# Side-chain changes at a nanobody interface with a small hydrophilic protein

The site on the target, a small hydrophilic protein, posed a mixed chemical problem. Its helices presented a nonpolar patch of alanine, glycine, leucine and isoleucine, bordered by several arginines and a few acidic residues. A binder had to cover that patch while accommodating charged groups that are costly to remove from water.

Target sequence: MTEVFEQELRAQLALARRALLEARDAEDDHGAQAHAGRIAGLLRIAEQHGIAVPSRSGTEPEPQKES

Starting nanobody (VHH, 126 residues): EVQLVESGGGLVQPGGSLRLSCAASGRGLYLGEAAWYRQAPGKGRELVAGIDYLGNTKYADSVKGRFTISRDNAKNTLYLQMNSLRPEDTAVYYCAAEDILDAALRDFNEEHFPYWGQGTLVTVSS

In silico complex, binder last:
């Protein structure tokens, strides 16, 4: 059960990171700031529960140019 | 190609005030955790104040009540208001930050910050 919570937290973090990249690419500054705030909130939750999360550079995102 | 540039340092008398600024340059950069560190001659670098993207702050005990860290997320700019300055505050002050996209679990540990400014000298002397 704890593993499910950790997996969901990491999944939400990946989604928020992708959303920020999309907002940045669309030059949607207000949306990007909202997604940055969501990332920060998820990181704080992870910190409070002692959950290790990967950095973006340590996680394989689903970018269009990554091969 | 991300650069942090500090400004606002200088010479000030004890009891005086200075305001440091740190501007991040870089396209599409949104700062995650950010902090001010300082290093006095012959000493190690120490955390002065940290702030996360949500505005939660942490201060070294030696500056609590005198210094205020703040940020402007729209401008990717970090500030340190330093009041009631003492000679022991003399140091080179560095800003440090991370890109929120690369952020991971941390507690303002300096080894977790990939971006650092070159420093601005603050001298408190009568």
């Amino acid at each position: 059960m704890t593993e499910v919570f950790e997996q969901e937290l990491r999944a939400q973090l990946a989604l928020a990171r992708r959303a920020l990249l999309e907002a940045r690419d669309a030059e949607d500054d207000h949306g990007a700031q909202a997604h940055a705030g969501r990332i920060a909130g998820l990181l704080r939750i992870a910190e409070q529960h002692g959950i290790a999360v990967p950095s973006r550079s340590g996680t394989e995102p689903e970018p269009q140019k990554e091969s | 190609e991300v650069q942090l540039v500090e400004s606002g340092g200088g010479l000030v008398q004890p009891g005086g005030s200075l305001r440091l600024s740190c501007a991040a340059s870089g396209r599409g950069l949104y700062l995650g955790e950010a902090a001010w560190y300082r290093q006095a001659p012959g000493k190690g670098r120490e955390l002065v104040a940290g702030i996360d993207y949500l505005g939660n702050t942490k201060y070294a005990d030696s500056v609590k009540g005198r210094f205020t860290i703040s940020r402007d997320n729209a401008k990717n700019t970090l500030y340190l208001q330093m009041n009631s300055l003492r000679p022991e505050d003399t140091a080179v002050y560095y800003c440090a930050a991370e890109d929120i996209l690369d952020a991971a679990l941390r507690d303002f540990n300096e080894e977790h910050f990939p971006y650092w400014g070159q420093g601005t000298l603050v001298t408190v002397s009568s």

All structures and binding effects described here were computed, and would need to be confirmed by experiment. Residues are numbered sequentially along each chain, not by an antibody scheme. Each mutant was made from, and compared with, the best nanobody so far, called the working design.

In the starting model, binder Gly28 and Tyr30 in CDR1 lay against target Arg24. Binder Tyr53 and Leu54 in CDR2 joined Ile100 in CDR3 around target Ala40, and other CDR3 residues reached target Arg17 and Arg56.

## Tyr53 to Phe, Ile100 to Pro and Asp107 to Ser

This mutant was strongly disfavored by the calculation. Binder Tyr53 had hydrogen-bonded to the backbone of target Gln33, and binder Ile100 had covered target Ala36, Ile39 and Ala40, while binder Asp107 had no stable contact. Phenylalanine lacks the hydroxyl and proline constrains the backbone. Either could have mattered, but no reliable complex was obtained.

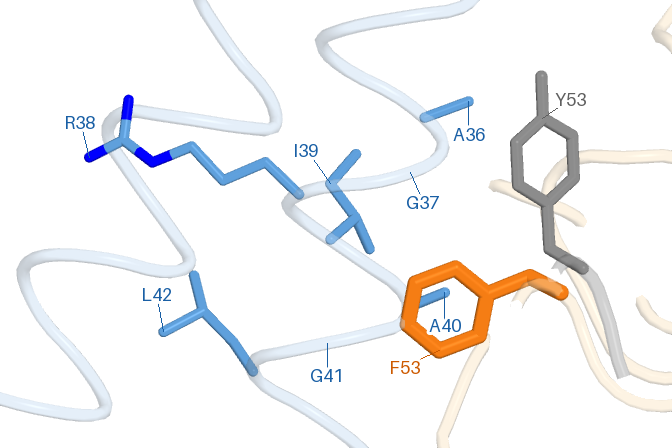
Tyr53 to Phe overlaid on the earlier pose near target Ala36, Gly37 and Ala40, with the old side chain gray, the new one orange and target residues blue. Only one of the repeated predictions is pictured each time, with dashes for its possible hydrogen bonds; the text goes by what most predictions agree on, which may be fewer bonds.

## Ala103 to Tyr

Tyrosine at binder position 103 was predicted to be deleterious. It rested against target Leu43, but the backbone hydrogen bond that alanine had made to target Arg17 was gone. Fitting the ring may have displaced the loop at a cost that the new packing did not repay.

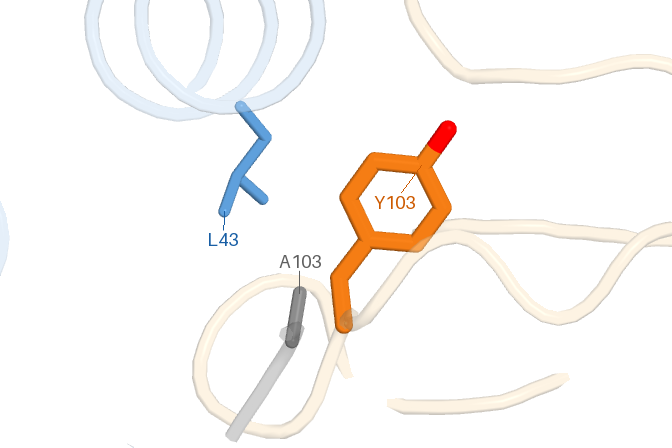
Ala103 to Tyr, with target Leu43.

## Leu54 to Val and Leu101 to Trp

The calculation disfavored this pair and gave no dependable binding geometry. Binder Leu54 had touched target Ala40. Binder Leu101 had sat among target Arg17, Leu20, Leu21 and Arg56, with its backbone hydrogen-bonded to the first of these. Tryptophan may have been too large for that space, although its effect was not isolated.

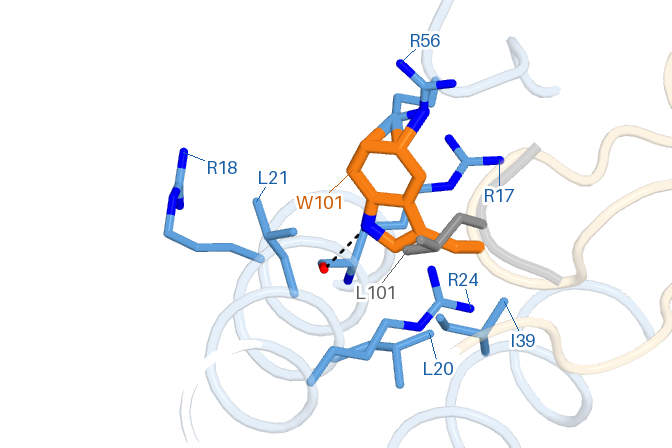
Leu101 to Trp among target Arg17, Leu20, Leu21 and Arg56.

## Tyr53 to His, Leu54 to Val and Ile100 to Trp

Together, these changes were predicted to be strongly deleterious. All three original side chains had converged on target Ala40, and the mutant could not be placed with confidence. Shrinking two while enlarging the third probably spoiled their joint fit to the helix.

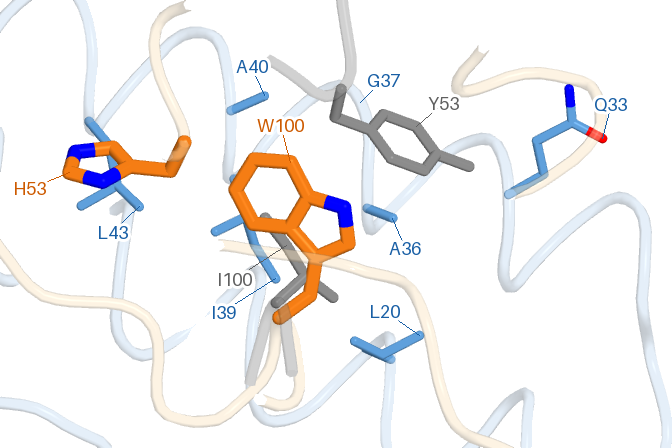
Ile100 to Trp and Tyr53 to His, with target Gln33, Ala36, Ile39 and Ala40.

## Ala103 to Gln and Arg106 to His

The predicted effect was neutral, and the starting sequence remained the working design. Binder Gln103 reached target Leu43 and, unlike tyrosine, preserved the backbone bond to target Arg17, perhaps because it is more flexible. Neither residue at binder position 106 engaged the target steadily.

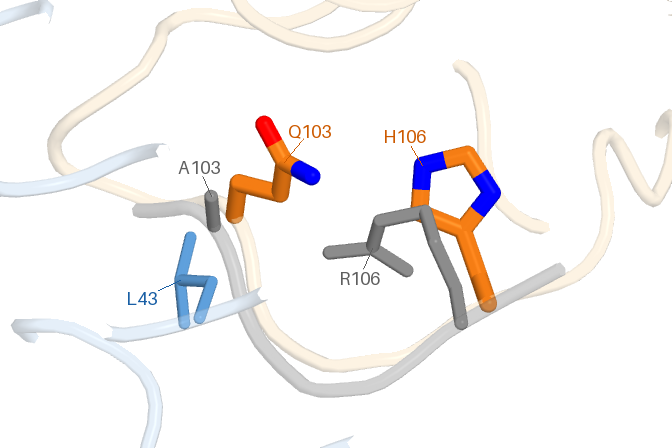
Ala103 to Gln and Arg106 to His, with target Leu43.

## Tyr53 to Trp, Ala104 to Val and His112 to Tyr

This combination was favored by the calculation and became the working design. Binder Trp53 gave up the hydrogen bond to target Gln33 but lay across that residue and target Ala36, Gly37 and Ala40. Small side chains leave a helix surface open, which plausibly suited the broad indole ring. Binder Val104 touched target Val53, whereas alanine had touched target Ser55, and binder position 112 still had no lasting contact. No single change could be credited.

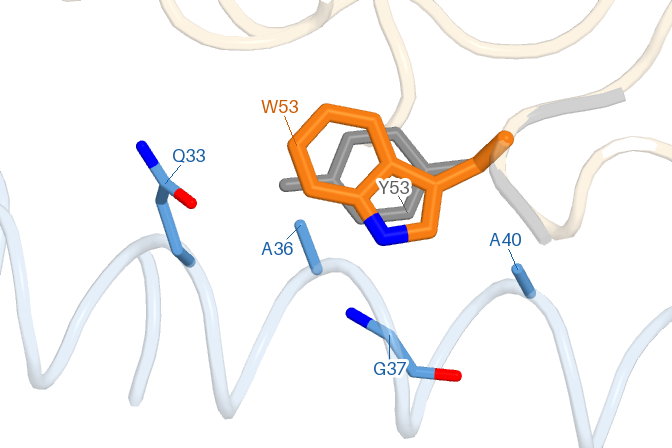
Tyr53 to Trp beside target Gln33, Ala36, Gly37 and Ala40.

## Ile100 to Trp and Asp107 to Asn

These changes were strongly disfavored, and no convincing complex was modelled. Of the original binder residues, only Ile100 had made steady contacts, with target Ala36, Ile39 and Ala40. As in the earlier Trp100 mutant, crowding there was a reasonable but unproven explanation.

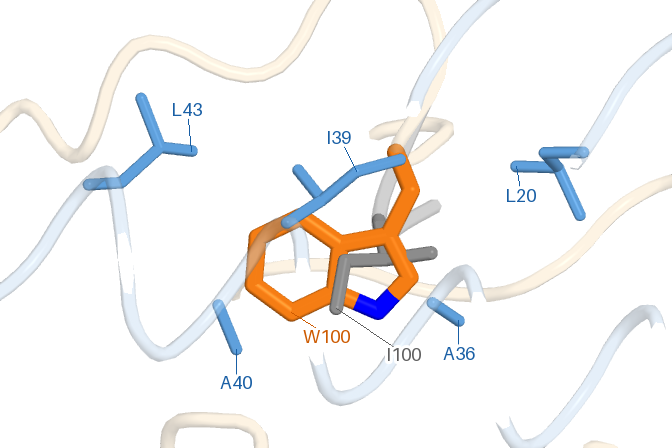
Ile100 to Trp near target Leu20, Ala36, Ile39 and Ala40.

## Arg27 to Asp

Reversing this charge was predicted to be neutral, and the change was not retained. Binder Arg27 had only grazed target Arg24, and aspartate formed no persistent contact. An acidic group merely in the neighborhood of an arginine apparently offered little.

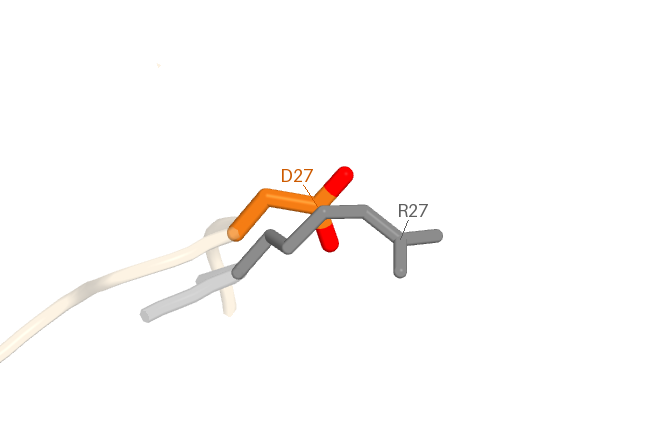
Arg27 to Asp, with no target residue close enough to be drawn.

## Leu101 to Val and Leu105 to Gly

The pair was predicted to be beneficial and was carried forward. Binder Val101 no longer packed against target Arg17, but kept the backbone bond to it and the contacts with target Leu20, Leu21 and Arg56. Glycine at binder position 105 lost leucine's contacts with target Leu43 and Glu47. Elsewhere, binder Leu54 gained target Arg44, and binder Trp53 lost target Gln33. The contacts did not readily explain the gain, though smaller side chains may have let CDR3 settle with less strain.

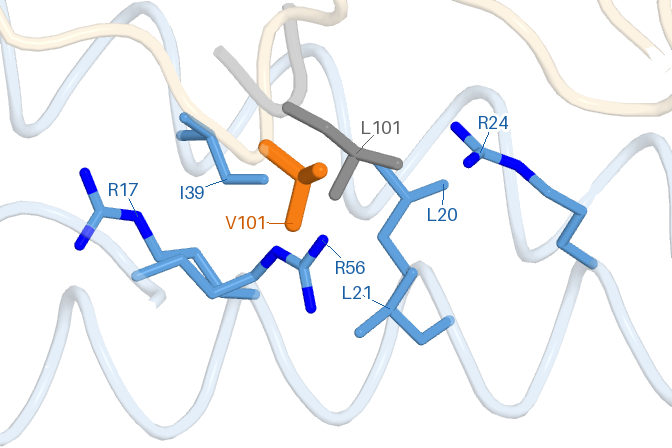
Leu101 to Val among target Arg17, Leu20, Leu21 and Arg56.

## Tyr30 to His and Val101 to Glu

The calculation strongly disfavored this mutant. Binder His30 exchanged packing against target Gln33 for a hydrogen bond to target Arg24, and binder Glu101 formed salt bridges with target Arg24 and Arg56. However, that glutamate lacked valine's contact with target Leu20, and binder Val104 parted from target Val53. Placing a carboxylate beside leucines may have cost more in desolvation than the ion pairs returned.

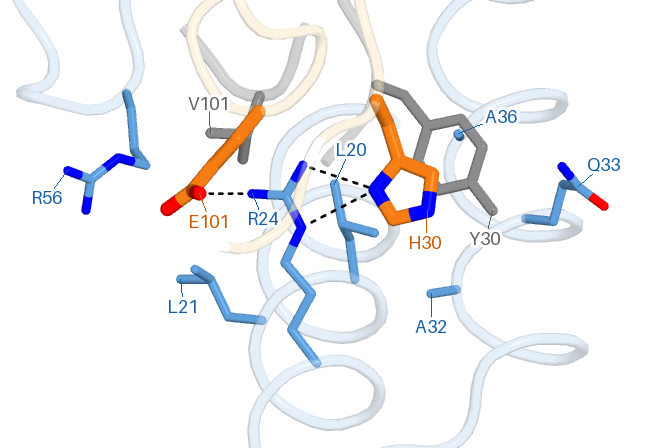
Val101 to Glu and Tyr30 to His, with target Leu20, Leu21, Arg24, Ala32 and Arg56.

## Leu31 to Tyr

This change was predicted to be deleterious. Neither side chain held a steady contact with the target, so the interface contacts left the result unexplained.

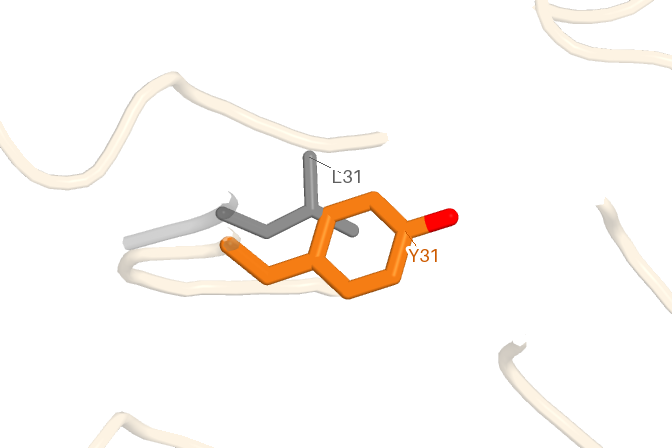
Leu31 to Tyr, with no target residue near enough to be shown.

## Tyr30 to Arg and Asp99 to Asn

A strongly deleterious effect was predicted for this pair, with no trustworthy bound structure. Binder Tyr30 had rested on target Ala32, Gln33 and Ala36, and binder Asp99 had formed a salt bridge with target Arg24. The mutant replaced the ring with a positive charge and removed the bridging negative one, and this comparison alone could not separate the two effects.

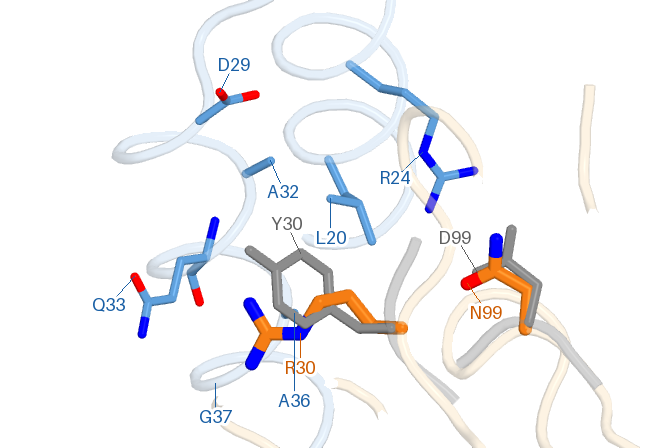
Tyr30 to Arg and Asp99 to Asn overlaid on the earlier pose, with target Arg24, Asp29, Gln33 and Ala36.

## Gly28 to Ser and Leu31 to Arg

This mutant was strongly disfavored by the calculation, and its placement was uncertain. Binder Gly28 had made a backbone hydrogen bond to target Arg24, whereas binder Leu31 had no regular partner on the target. If the leucine helped to support CDR1, a charged replacement could have disturbed the loop.

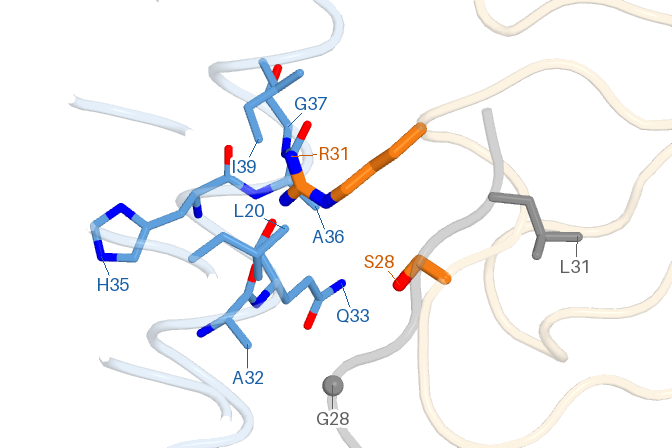
Leu31 to Arg and Gly28 to Ser overlaid on the earlier pose, with target Leu20, Ala32, His35 and Ala36.

## Gly28 to Ser and Leu29 to Phe

The calculation disfavored these changes. Binder Ser28 kept the backbone bond to target Arg24 and added packing against it, while binder Phe29, like leucine, only brushed that arginine. Nothing in these contacts accounted for the decline.

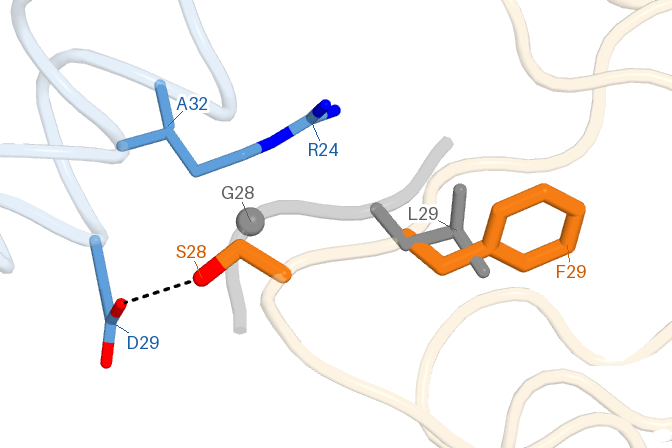
Gly28 to Ser and Leu29 to Phe, with target Arg24, Asp29 and Ala32.

## Gly28 to Ala and Arg106 to His

This pair was computed to be neutral and was not adopted. Binder Ala28 lost the backbone bond to target Arg24, and binder Arg27 came close to that like charge. Binder Tyr30 lost target Ala36, binder Trp53 regained target Gln33, and binder His106 made no stable contact. These shifts may have roughly offset one another.

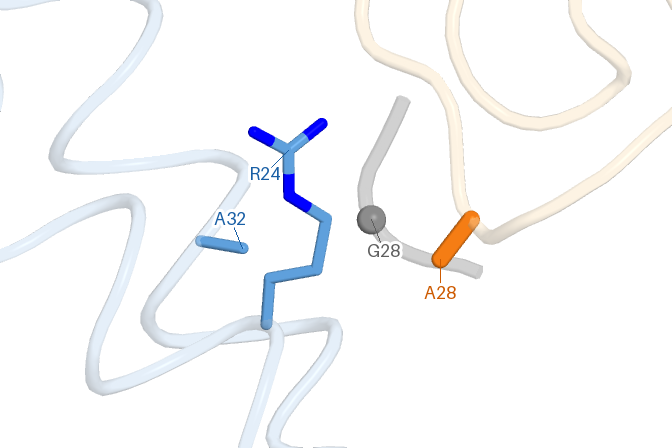
Gly28 to Ala beside target Arg24 and Ala32.

## Gly28 to Gln, Asn56 to Tyr and Val104 to Trp

Enlarging a residue in each CDR was predicted to be strongly deleterious, and no reliable pose emerged. Binder Gly28 had bonded to target Arg24, binder Val104 had fitted against target Val53 and Ser55, and binder Asn56 had lacked a steady contact. Excess bulk was a plausible cause, but could not be assigned to one position.

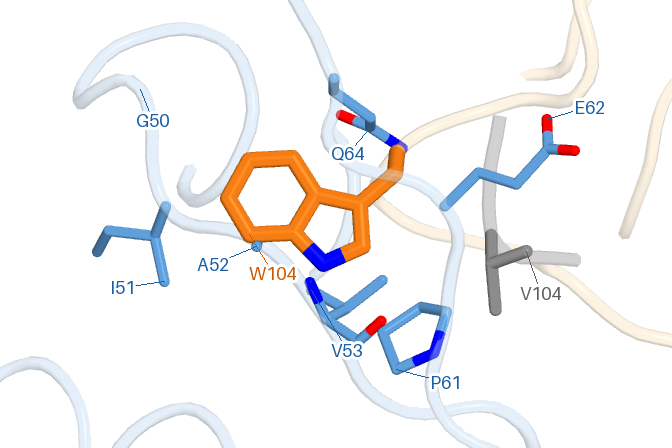
Val104 to Trp overlaid on the earlier pose, near target Ile51, Ala52 and Val53.

## Tyr30 to Arg

On its own, this change was strongly favored by the calculation and entered the working design. Tyrosine had packed against target Ala32, Gln33 and Ala36. Binder Arg30 kept the last of these contacts, formed a salt bridge with target Asp29 and hydrogen-bonded to target Gln33, which binder Trp53 also touched again. Arginine probably suited this edge of the patch because its aliphatic stem could pack while its charged tip reached polar partners.

The same change had been strongly disfavored in the same background when paired with Asp99 to Asn. That contrast implicated the change at binder position 99, most likely through loss of the salt bridge to target Arg24.

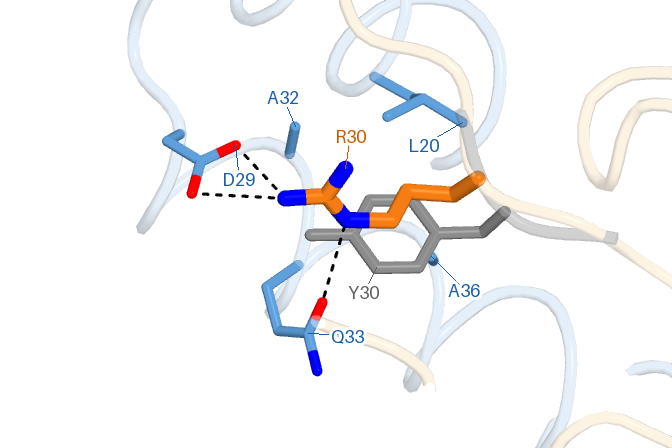
Tyr30 to Arg, with target Asp29, Ala32, Gln33 and Ala36.

## Asn56 to Trp

Tryptophan here was predicted to be strongly deleterious and was not kept. Binder Asn56 had made only glancing contact with target Arg44, and the mutant yielded no well-defined complex. There may have been too little room for an indole at this margin.

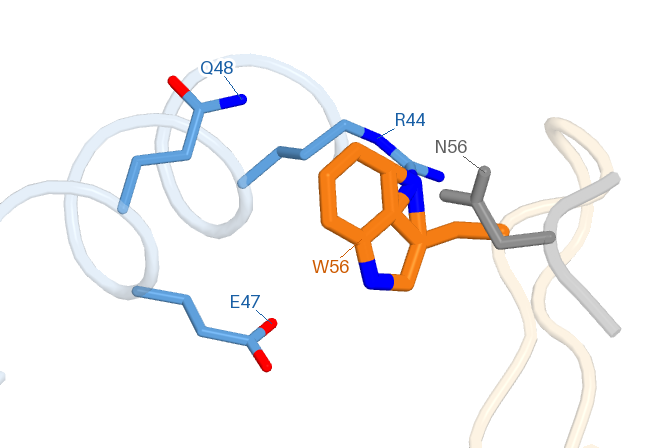
Asn56 to Trp near target Arg44, Glu47 and Gln48.

## The resulting design

The best design combined Tyr30 to Arg, Tyr53 to Trp, Leu101 to Val, Ala104 to Val, Leu105 to Gly and His112 to Tyr. The calculation strongly favored it over the start, and its interface was predicted with confidence.

Final sequence: EVQLVESGGGLVQPGGSLRLSCAASGRGLRLGEAAWYRQAPGKGRELVAGIDWLGNTKYADSVKGRFTISRDNAKNTLYLQMNSLRPEDTAVYYCAAEDIVDAVGRDFNEEYFPYWGQGTLVTVSS

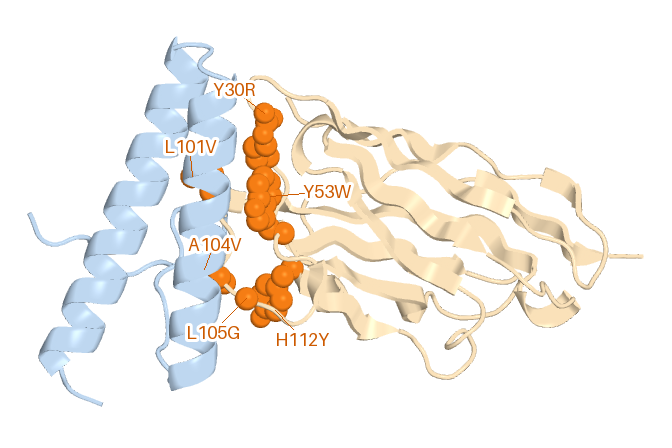
The final complex, with the target pale blue, the binder pale orange and side chains that differ from the start as orange spheres.

## What the predictions favored at this site

The predictions favored a closely fitted nonpolar center. A broad aromatic residue at binder position 53, with aliphatic residues at 54 and 100, covered the target helix around Ala36, Gly37 and Ala40. Compact hydrophobic side chains served at binder position 101, against target Leu20 and Leu21, and at binder position 104, against target Val53 and Ser55. These preferences were inferred from mutants with several changes.

Around that center, the favored design paired charges: binder Arg30 with target Asp29, binder Asp99 with target Arg24, and binder Asp102 with target Arg56. The evidence was clearest for the first two, as the third was never varied. Binder Arg27 also paired with target Glu27 in the final model, although its earlier replacement had been neutral. Backbone hydrogen bonds tied binder positions 27 and 28 to target Arg24, and positions 101 and 103 to target Arg17.

The calculations argued against tyrosine at binder positions 31 and 103 and tryptophan at 56, each tested alone, and against neutralizing binder Asp99. They also disfavored combinations containing tryptophan at binder position 100, 101 or 104, or glutamate at 101. Overall, they favored modest bulk in CDR3, nonpolar side chains over the nonpolar patch, and charges at its edge where a partner was within reach.